User: Here is the target, a family 2 glycosyl transferase from Streptococcus pneumoniae: MSELISVVVPIYNTGKYLVECVEHILKQTYQNIEIILVDDGSTDNSGEICDAFMMQDNRVRVLHQENKGGQHKLKIWGLV

And here is the starting design, a 92-residue minibinder: QLRRDARDGGIEVYIYVPRGSSLRDVALAARLFVDGALGLSPSQRERVARVFDNIPYAGNARELLDTLLRRLRSILSDDQYERFREAAERLL

Backbone model:
């Protein structure tokens, strides 16, 4: 069986681009993926968009975190 | 695994593929990156889909990724292509 492919998408005030990106990833027919949306303290509606995708598709997980200039969030998925 | 920053204000995407993954999994990872991270136009998306739908699954991962790089070169912009080439090197 196929291995799990993990897709990590860091988000900070990128709501316009986020929808197109995630929709095209989810449209793929391959089912064994996880999508981790890391909302780095967005001040626009990006965080709400992340939550909406999580409600629509159980392959989507959301992590909301405080914005610290990007370094902290990169360490998180650089270790995974 | 190296992060990728969007050069044109697009979106960063990082993809993890386990070691020992099949050629089909490597191709899927490449497709997810190309479809998600490069900001393709509608015509690029159609042409890209045909490339991925017709991949010969023979040889090894290097040969597969080299085939994708060759076939996508005329479809992707120079910036899109370089971003994909860098991502493909990390999958090897």
């Amino acid at each position: 069986m196929s291995e799990l492919i993990s897709v990590v998408v860091p988000i900070y005030n990128t709501g316009k681009y986020l929808v197109e990106c995630v929709e095209h990833i989810l449209k793929q027919t391959y089912q064994n993926i996880e999508i981790i949306l890391v909302d780095d303290g967005s001040t626009d509606n990006s965080g709400e968009i992340c939550d909406a995708f999580m409600m629509q598709d159980n392959r989507v997980r959301v992590l909301h975190q405080e914005n610290k200039g990007g370094q902290h969030k990169l360490k998180i998925w650089g270790l995974v | 695994q190296l992060r990728r920053d969007a050069r044109d204000g697009g979106i960063e995407v990082y993809i993890y593929v386990p070691r020992g993954s099949s050629l089909r999994d490597v191709a899927l990872a490449a497709r997810l990156f190309v479809d998600g991270a490069l900001g393709l136009s509608p015509s690029q998306r159609e042409r890209v889909a045909r490339v991925f739908d017709n991949i010969p699954y023979a040889g090894n991962a290097r040969e597969l990724l080299d085939t994708l790089l060759r076939r996508l070169r005329s479809i992707l912009s120079d910036d899109q292509y370089e971003r994909f080439r860098e991502a493909a090197e990390r999958l090897l």

Where do they meet?

Expert: The binder's first strand pairs with the target strand running from I5 to P10. Neighbouring parts of the binder, including its second and third helices, cover the target stretch from Y17 to Y30, much of it helical. All structures and binding changes described here are computational predictions, not observations. Each candidate is compared with the template, the best design up to that point.

User: What does E12M do in the binder?

Expert: Computed binding stays about level. Methionine rests against target P10 just as the glutamate in this loop does, so the negative charge seems dispensable. Binder R3 also loses contact with target L74. The template is unchanged.

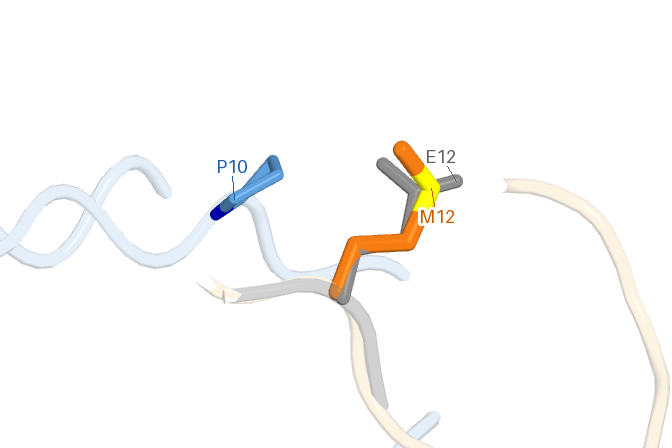
E12M beside target P10, with the old side chain in gray, the new one in orange and the target in blue. Each close-up shows one of several predicted models, with close polar atoms joined by dashes; the discussion ignores those that don't recur across predictions.

User: And V13N, next along the loop?

Expert: Computed binding goes down sharply, and the binder can no longer be placed reliably. The valine only grazes target V7, V8 and C21, but these are nonpolar neighbours, and an amide among them probably lacks hydrogen-bond partners.

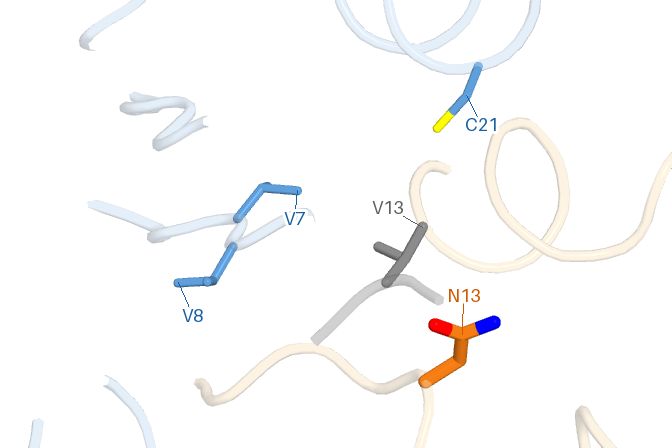
V13N laid onto the template's pose, with target V7, V8 and C21.

User: How about Y16W+L32F?

Expert: The pair sends computed binding far down. In the template, strand residue Y16 bonds to target S6 backbone to backbone and lies against V8, while L32 in the second helix meets target I25 and Q28. The candidate has no dependable pose. Larger rings may crowd the interface, but neither substitution can be blamed alone.

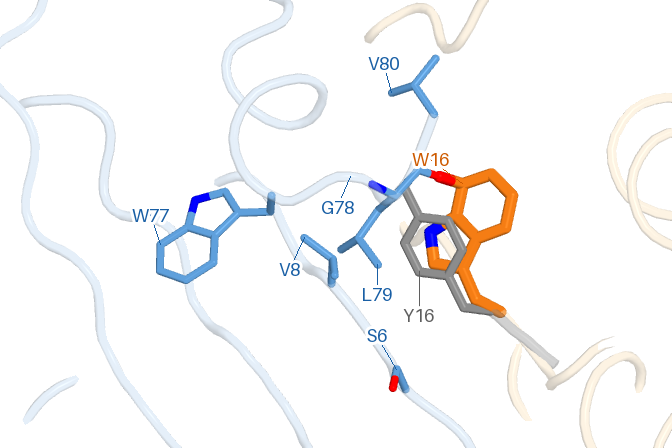
Y16W with target S6, V8 and W77 through V80.

User: What happens with E12K+A29L?

Expert: Computed binding goes down steeply, leaving the docking uncertain. E12K reverses the charge beside target P10, and A29L enlarges a second-helix residue that just brushes target I5. The charge, the bulk or both could be responsible.

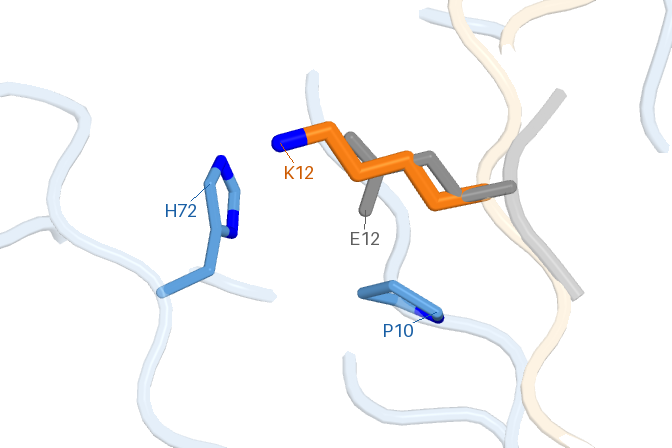
E12K with target P10 and H72.

User: What about Y16R?

Expert: Computed binding goes up. Arginine preserves the backbone pairing with target S6 and trades the tyrosine's contact with V8 for a hydrogen bond to the backbone of target L79. A long, flexible hydrogen-bond donor plausibly suits that target loop. Elsewhere, binder Y14 gains contact with target V80, and binder R3 leaves target L74. This candidate becomes the template.

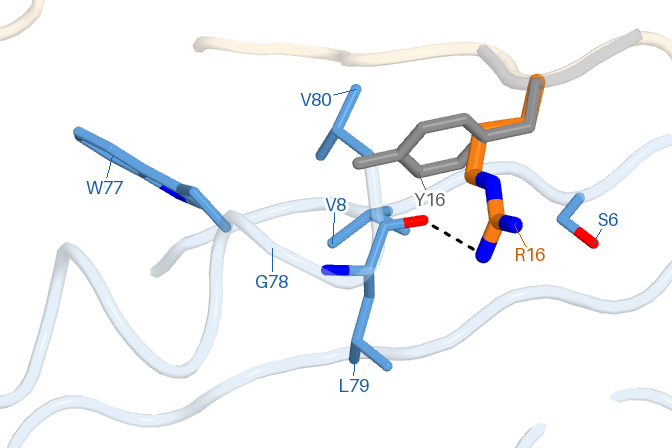
Y16R with target S6, V8 and W77 through V80.

User: How does L32W fare?

Expert: It takes computed binding a long way down, and no trustworthy pose emerges. Leucine fits against target I25 and Q28, where the much larger indole probably has no room. Crowding here could also explain the earlier candidate containing L32F.

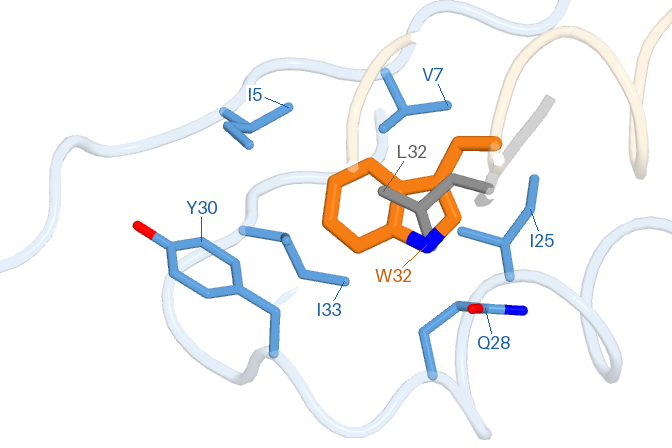
L32W among target I5, V7, I25, Q28, Y30 and I33.

User: And L40I, in the loop after the second helix?

Expert: Computed binding goes down heavily. Leucine only skims target E20, and isoleucine makes no lasting target contact. Binder R16 loses its bond to target L79, while binder D25 gains one to the backbone of target E3. These shifts do not readily explain so large a loss, though branching nearer the backbone might disturb the loop.

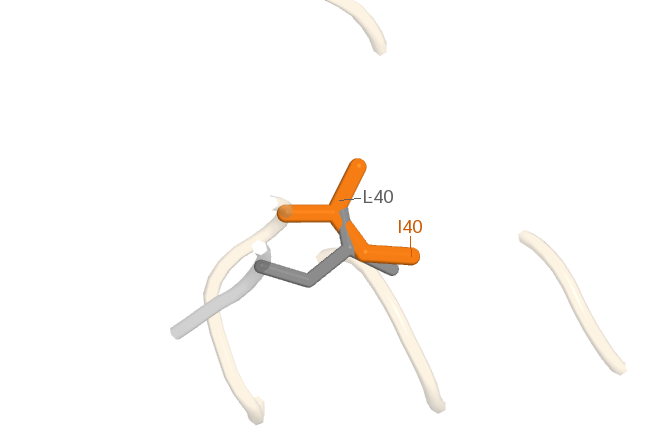
L40I, with no target residue near enough to draw.

User: What does I11S do?

Expert: Computed binding goes far down. In the template, this loop isoleucine nestles against target V9, Y17, L18 and C21, a largely hydrophobic patch. With serine, the binder finds no reliable placement, presumably because a small polar side chain cannot cover that surface.

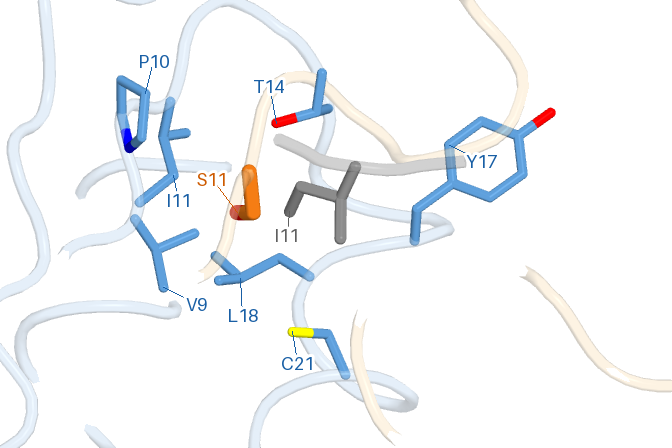
Binder I11S laid onto the template's pose, with target residues including V9, Y17, L18 and C21.

User: What about D25L, in the second helix?

Expert: Here computed binding goes up. The template's aspartate makes only glancing contact with target E3, I5 and Y30, whereas leucine settles against them. It likely helps both to cover nonpolar surface and to remove a negative charge near E3. Binder V13 also gains contact with target V9, and binder L32 with target I5 and I33, although R16 loses its bond to target L79. D25L joins Y16R in the template.

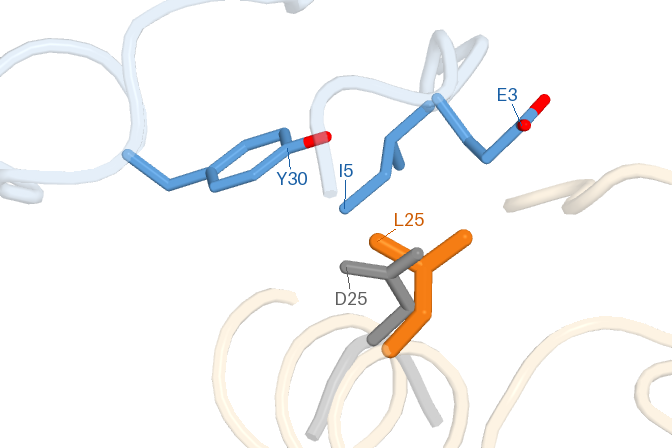
D25L with target E3, I5 and Y30.

User: And L25R at that same position?

Expert: That brings computed binding down sharply. Arginine hydrogen-bonds to the backbone of target E3 and N32 and still touches I5, but gives up the packing against Y30. The contacts just gained by binder V13 and L32 disappear, though binder V17 now meets target I5. The new hydrogen bonds apparently cannot replace leucine's nonpolar fit.

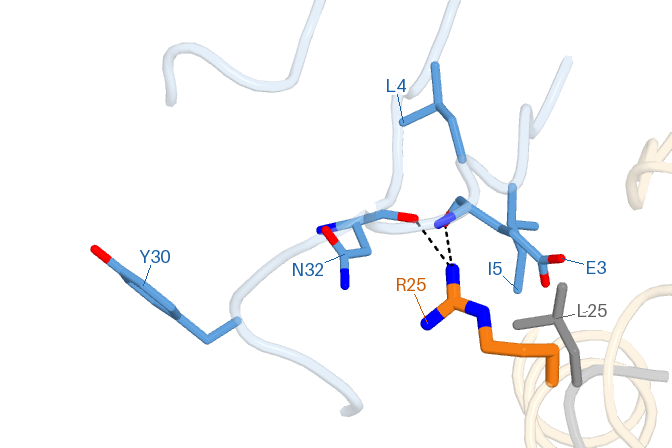
L25R with target E3, L4, I5, Y30 and N32.

User: What comes of G10M+R16N?

Expert: Computed binding hardly moves. Loop residue G10 lies at the edge of target Y17, and methionine finds no stable contact there. Asparagine at 16 keeps the backbone pairing with target S6 but lacks the contact arginine makes with target W77 in this template. Binder V17 picks up target I5. Arginine seems replaceable here, unless the substitutions offset each other. Neither is kept.

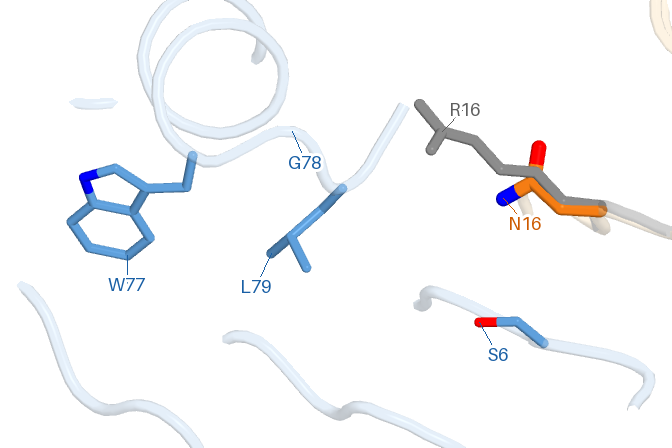
R16N with target S6, W77, G78 and L79.

User: How about I15V+D35A?

Expert: Together they move computed binding up. Valine in the strand retains isoleucine's contact with target V7, and alanine in the second helix rests against target Q28, to which aspartate hydrogen-bonds. Binder Y14 gains a hydrogen bond to target Q71, and R16 again bonds to the backbone of target L79 and lies against that residue. Meanwhile, binder L28 loses target I5, and L32 loses target I25 and I33. The smaller side chains may let the binder settle differently, but their separate effects are unknown. Both enter the template.

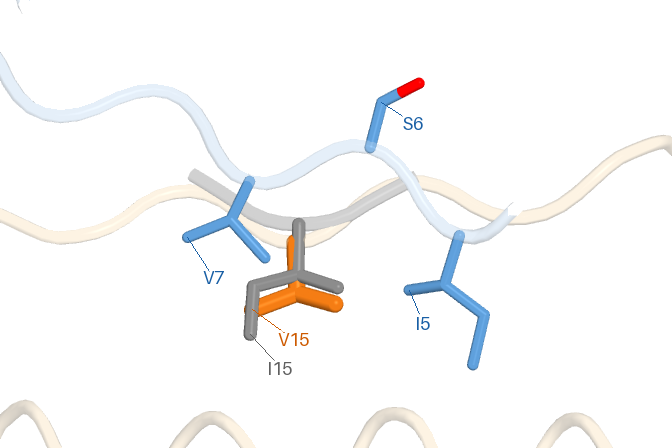
I15V with target I5, S6 and V7.

User: What happens with R16N+L25V?

Expert: Computed binding goes down by a wide margin. Asparagine stays paired with target S6 but loses arginine's bonds to the backbone of G78 and L79. Valine keeps target E3 but falls short of I5 and Y30. The pose shifts, separating binder I11 from target L18 and binder Y14 from target Q71 and V80. The earlier tolerance of R16N casts suspicion on L25V, but arginine is more engaged in this template, so both may contribute.

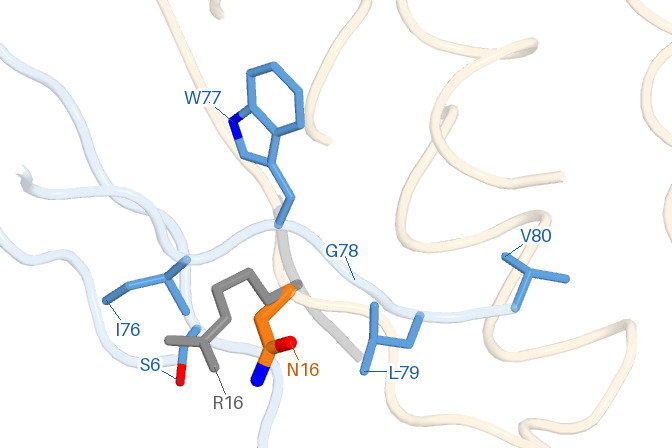
R16N with target S6 and I76 through V80.

User: And R3F+R31Q?

Expert: This pair drives computed binding far down. Position 3, in the first helix, has no persistent target contact with either side chain, and position 31, in the second, only brushes target Q28 either way. The losses lie elsewhere: binder V13 leaves target V9, Y14 loses its bond to target Q71, and R16 its bond to target G78. Contacts at the substituted positions do not explain why.

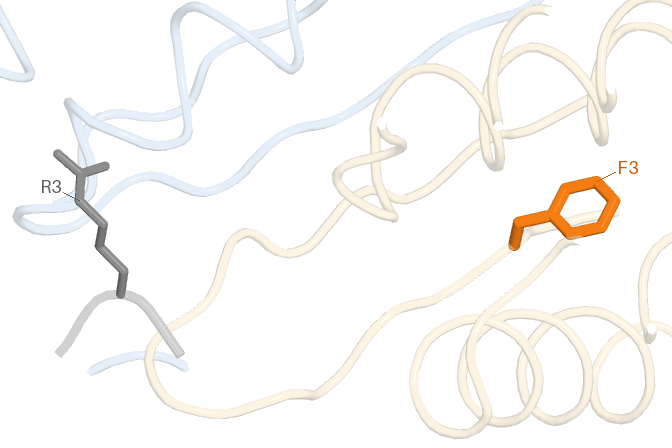
R3F, with the old binder laid onto the new pose and no target residue close enough to draw.

User: What about R3A?

Expert: Computed binding is essentially unchanged, and the template stands. Neither arginine nor alanine holds a target contact here. Simply losing R3 is therefore unlikely to explain the previous drop, which leaves the added phenylalanine, R31Q or their combination.

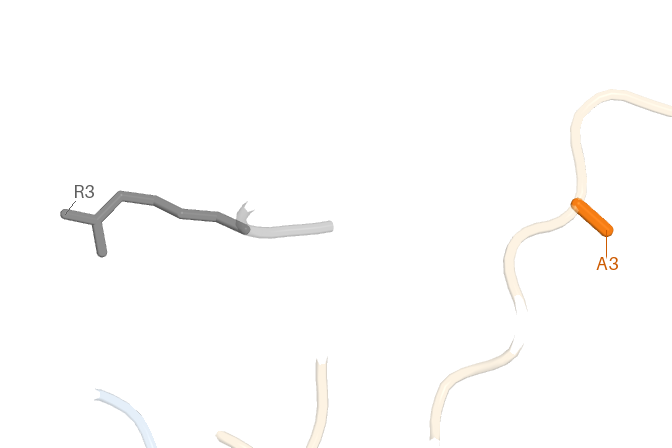
R3A, with the old binder laid onto the new pose and no target residue within drawing range.

User: What does A35G do?

Expert: Computed binding goes down, so alanine stays. Glycine gives up the contact with target Q28 and only grazes H24. Binder R16 loses target L79, and binder R45 no longer lies against target H24. Binder P18, L28 and L32 gain contacts with target E3, I5 and I25, respectively, apparently without compensating. Alanine's methyl group probably supplies both packing and helix stability.

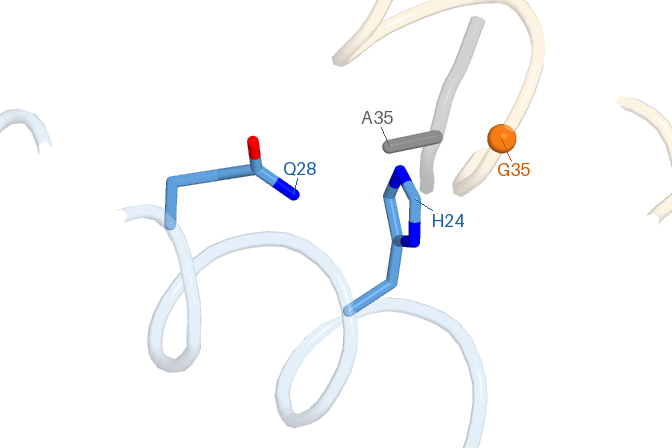
A35G with target H24 and Q28.

User: Which design is best overall?

Expert: The one carrying I15V+Y16R+D25L+D35A, whose computed binding is far above that of the starting design and whose interface is confidently predicted. Its sequence is: QLRRDARDGGIEVYVRVPRGSSLRLVALAARLFVAGALGLSPSQRERVARVFDNIPYAGNARELLDTLLRRLRSILSDDQYERFREAAERLL

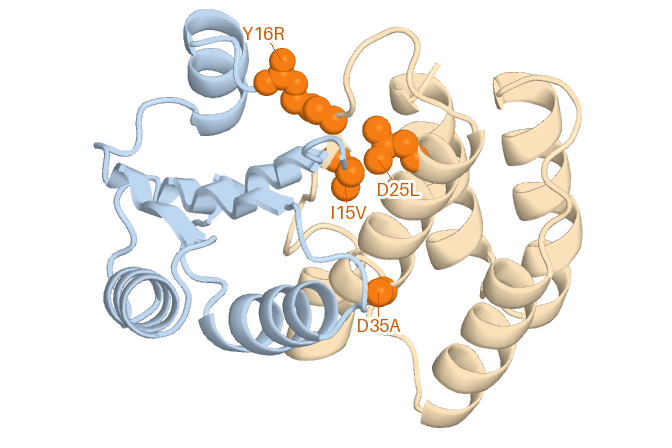
The whole final complex, with the target in pale blue, the binder in pale orange and side chains that differ from the start as orange spheres.

User: So what does this target want from a binder?

Expert: The predictions favor a paired strand flanked by closely fitted nonpolar side chains. Binder Y14 and R16 pair with the backbone of target V8 and S6, with valine between them against target V7. Position 16 appears to suit a long hydrogen-bond donor that reaches target G78 and L79, although asparagine is tolerated in one combination. Just before the strand, binder I11 and V13 are best left hydrophobic for the patch around target V9 and C21.

On the second helix, the predictions favor leucine at 25 against target I5 and Y30, leucine at 32, and alanine over glycine at 35 beside target Q28. In the third helix, binder R45 forms a salt bridge with target E20 and a hydrogen bond with H24, though no candidate tests it.

They disfavor small polar residues at binder 11 and 13, charged ones at 25 and a bulky aromatic at 32. They also argue for keeping L40, since even a conservative substitution with little target contact can send computed binding sharply down.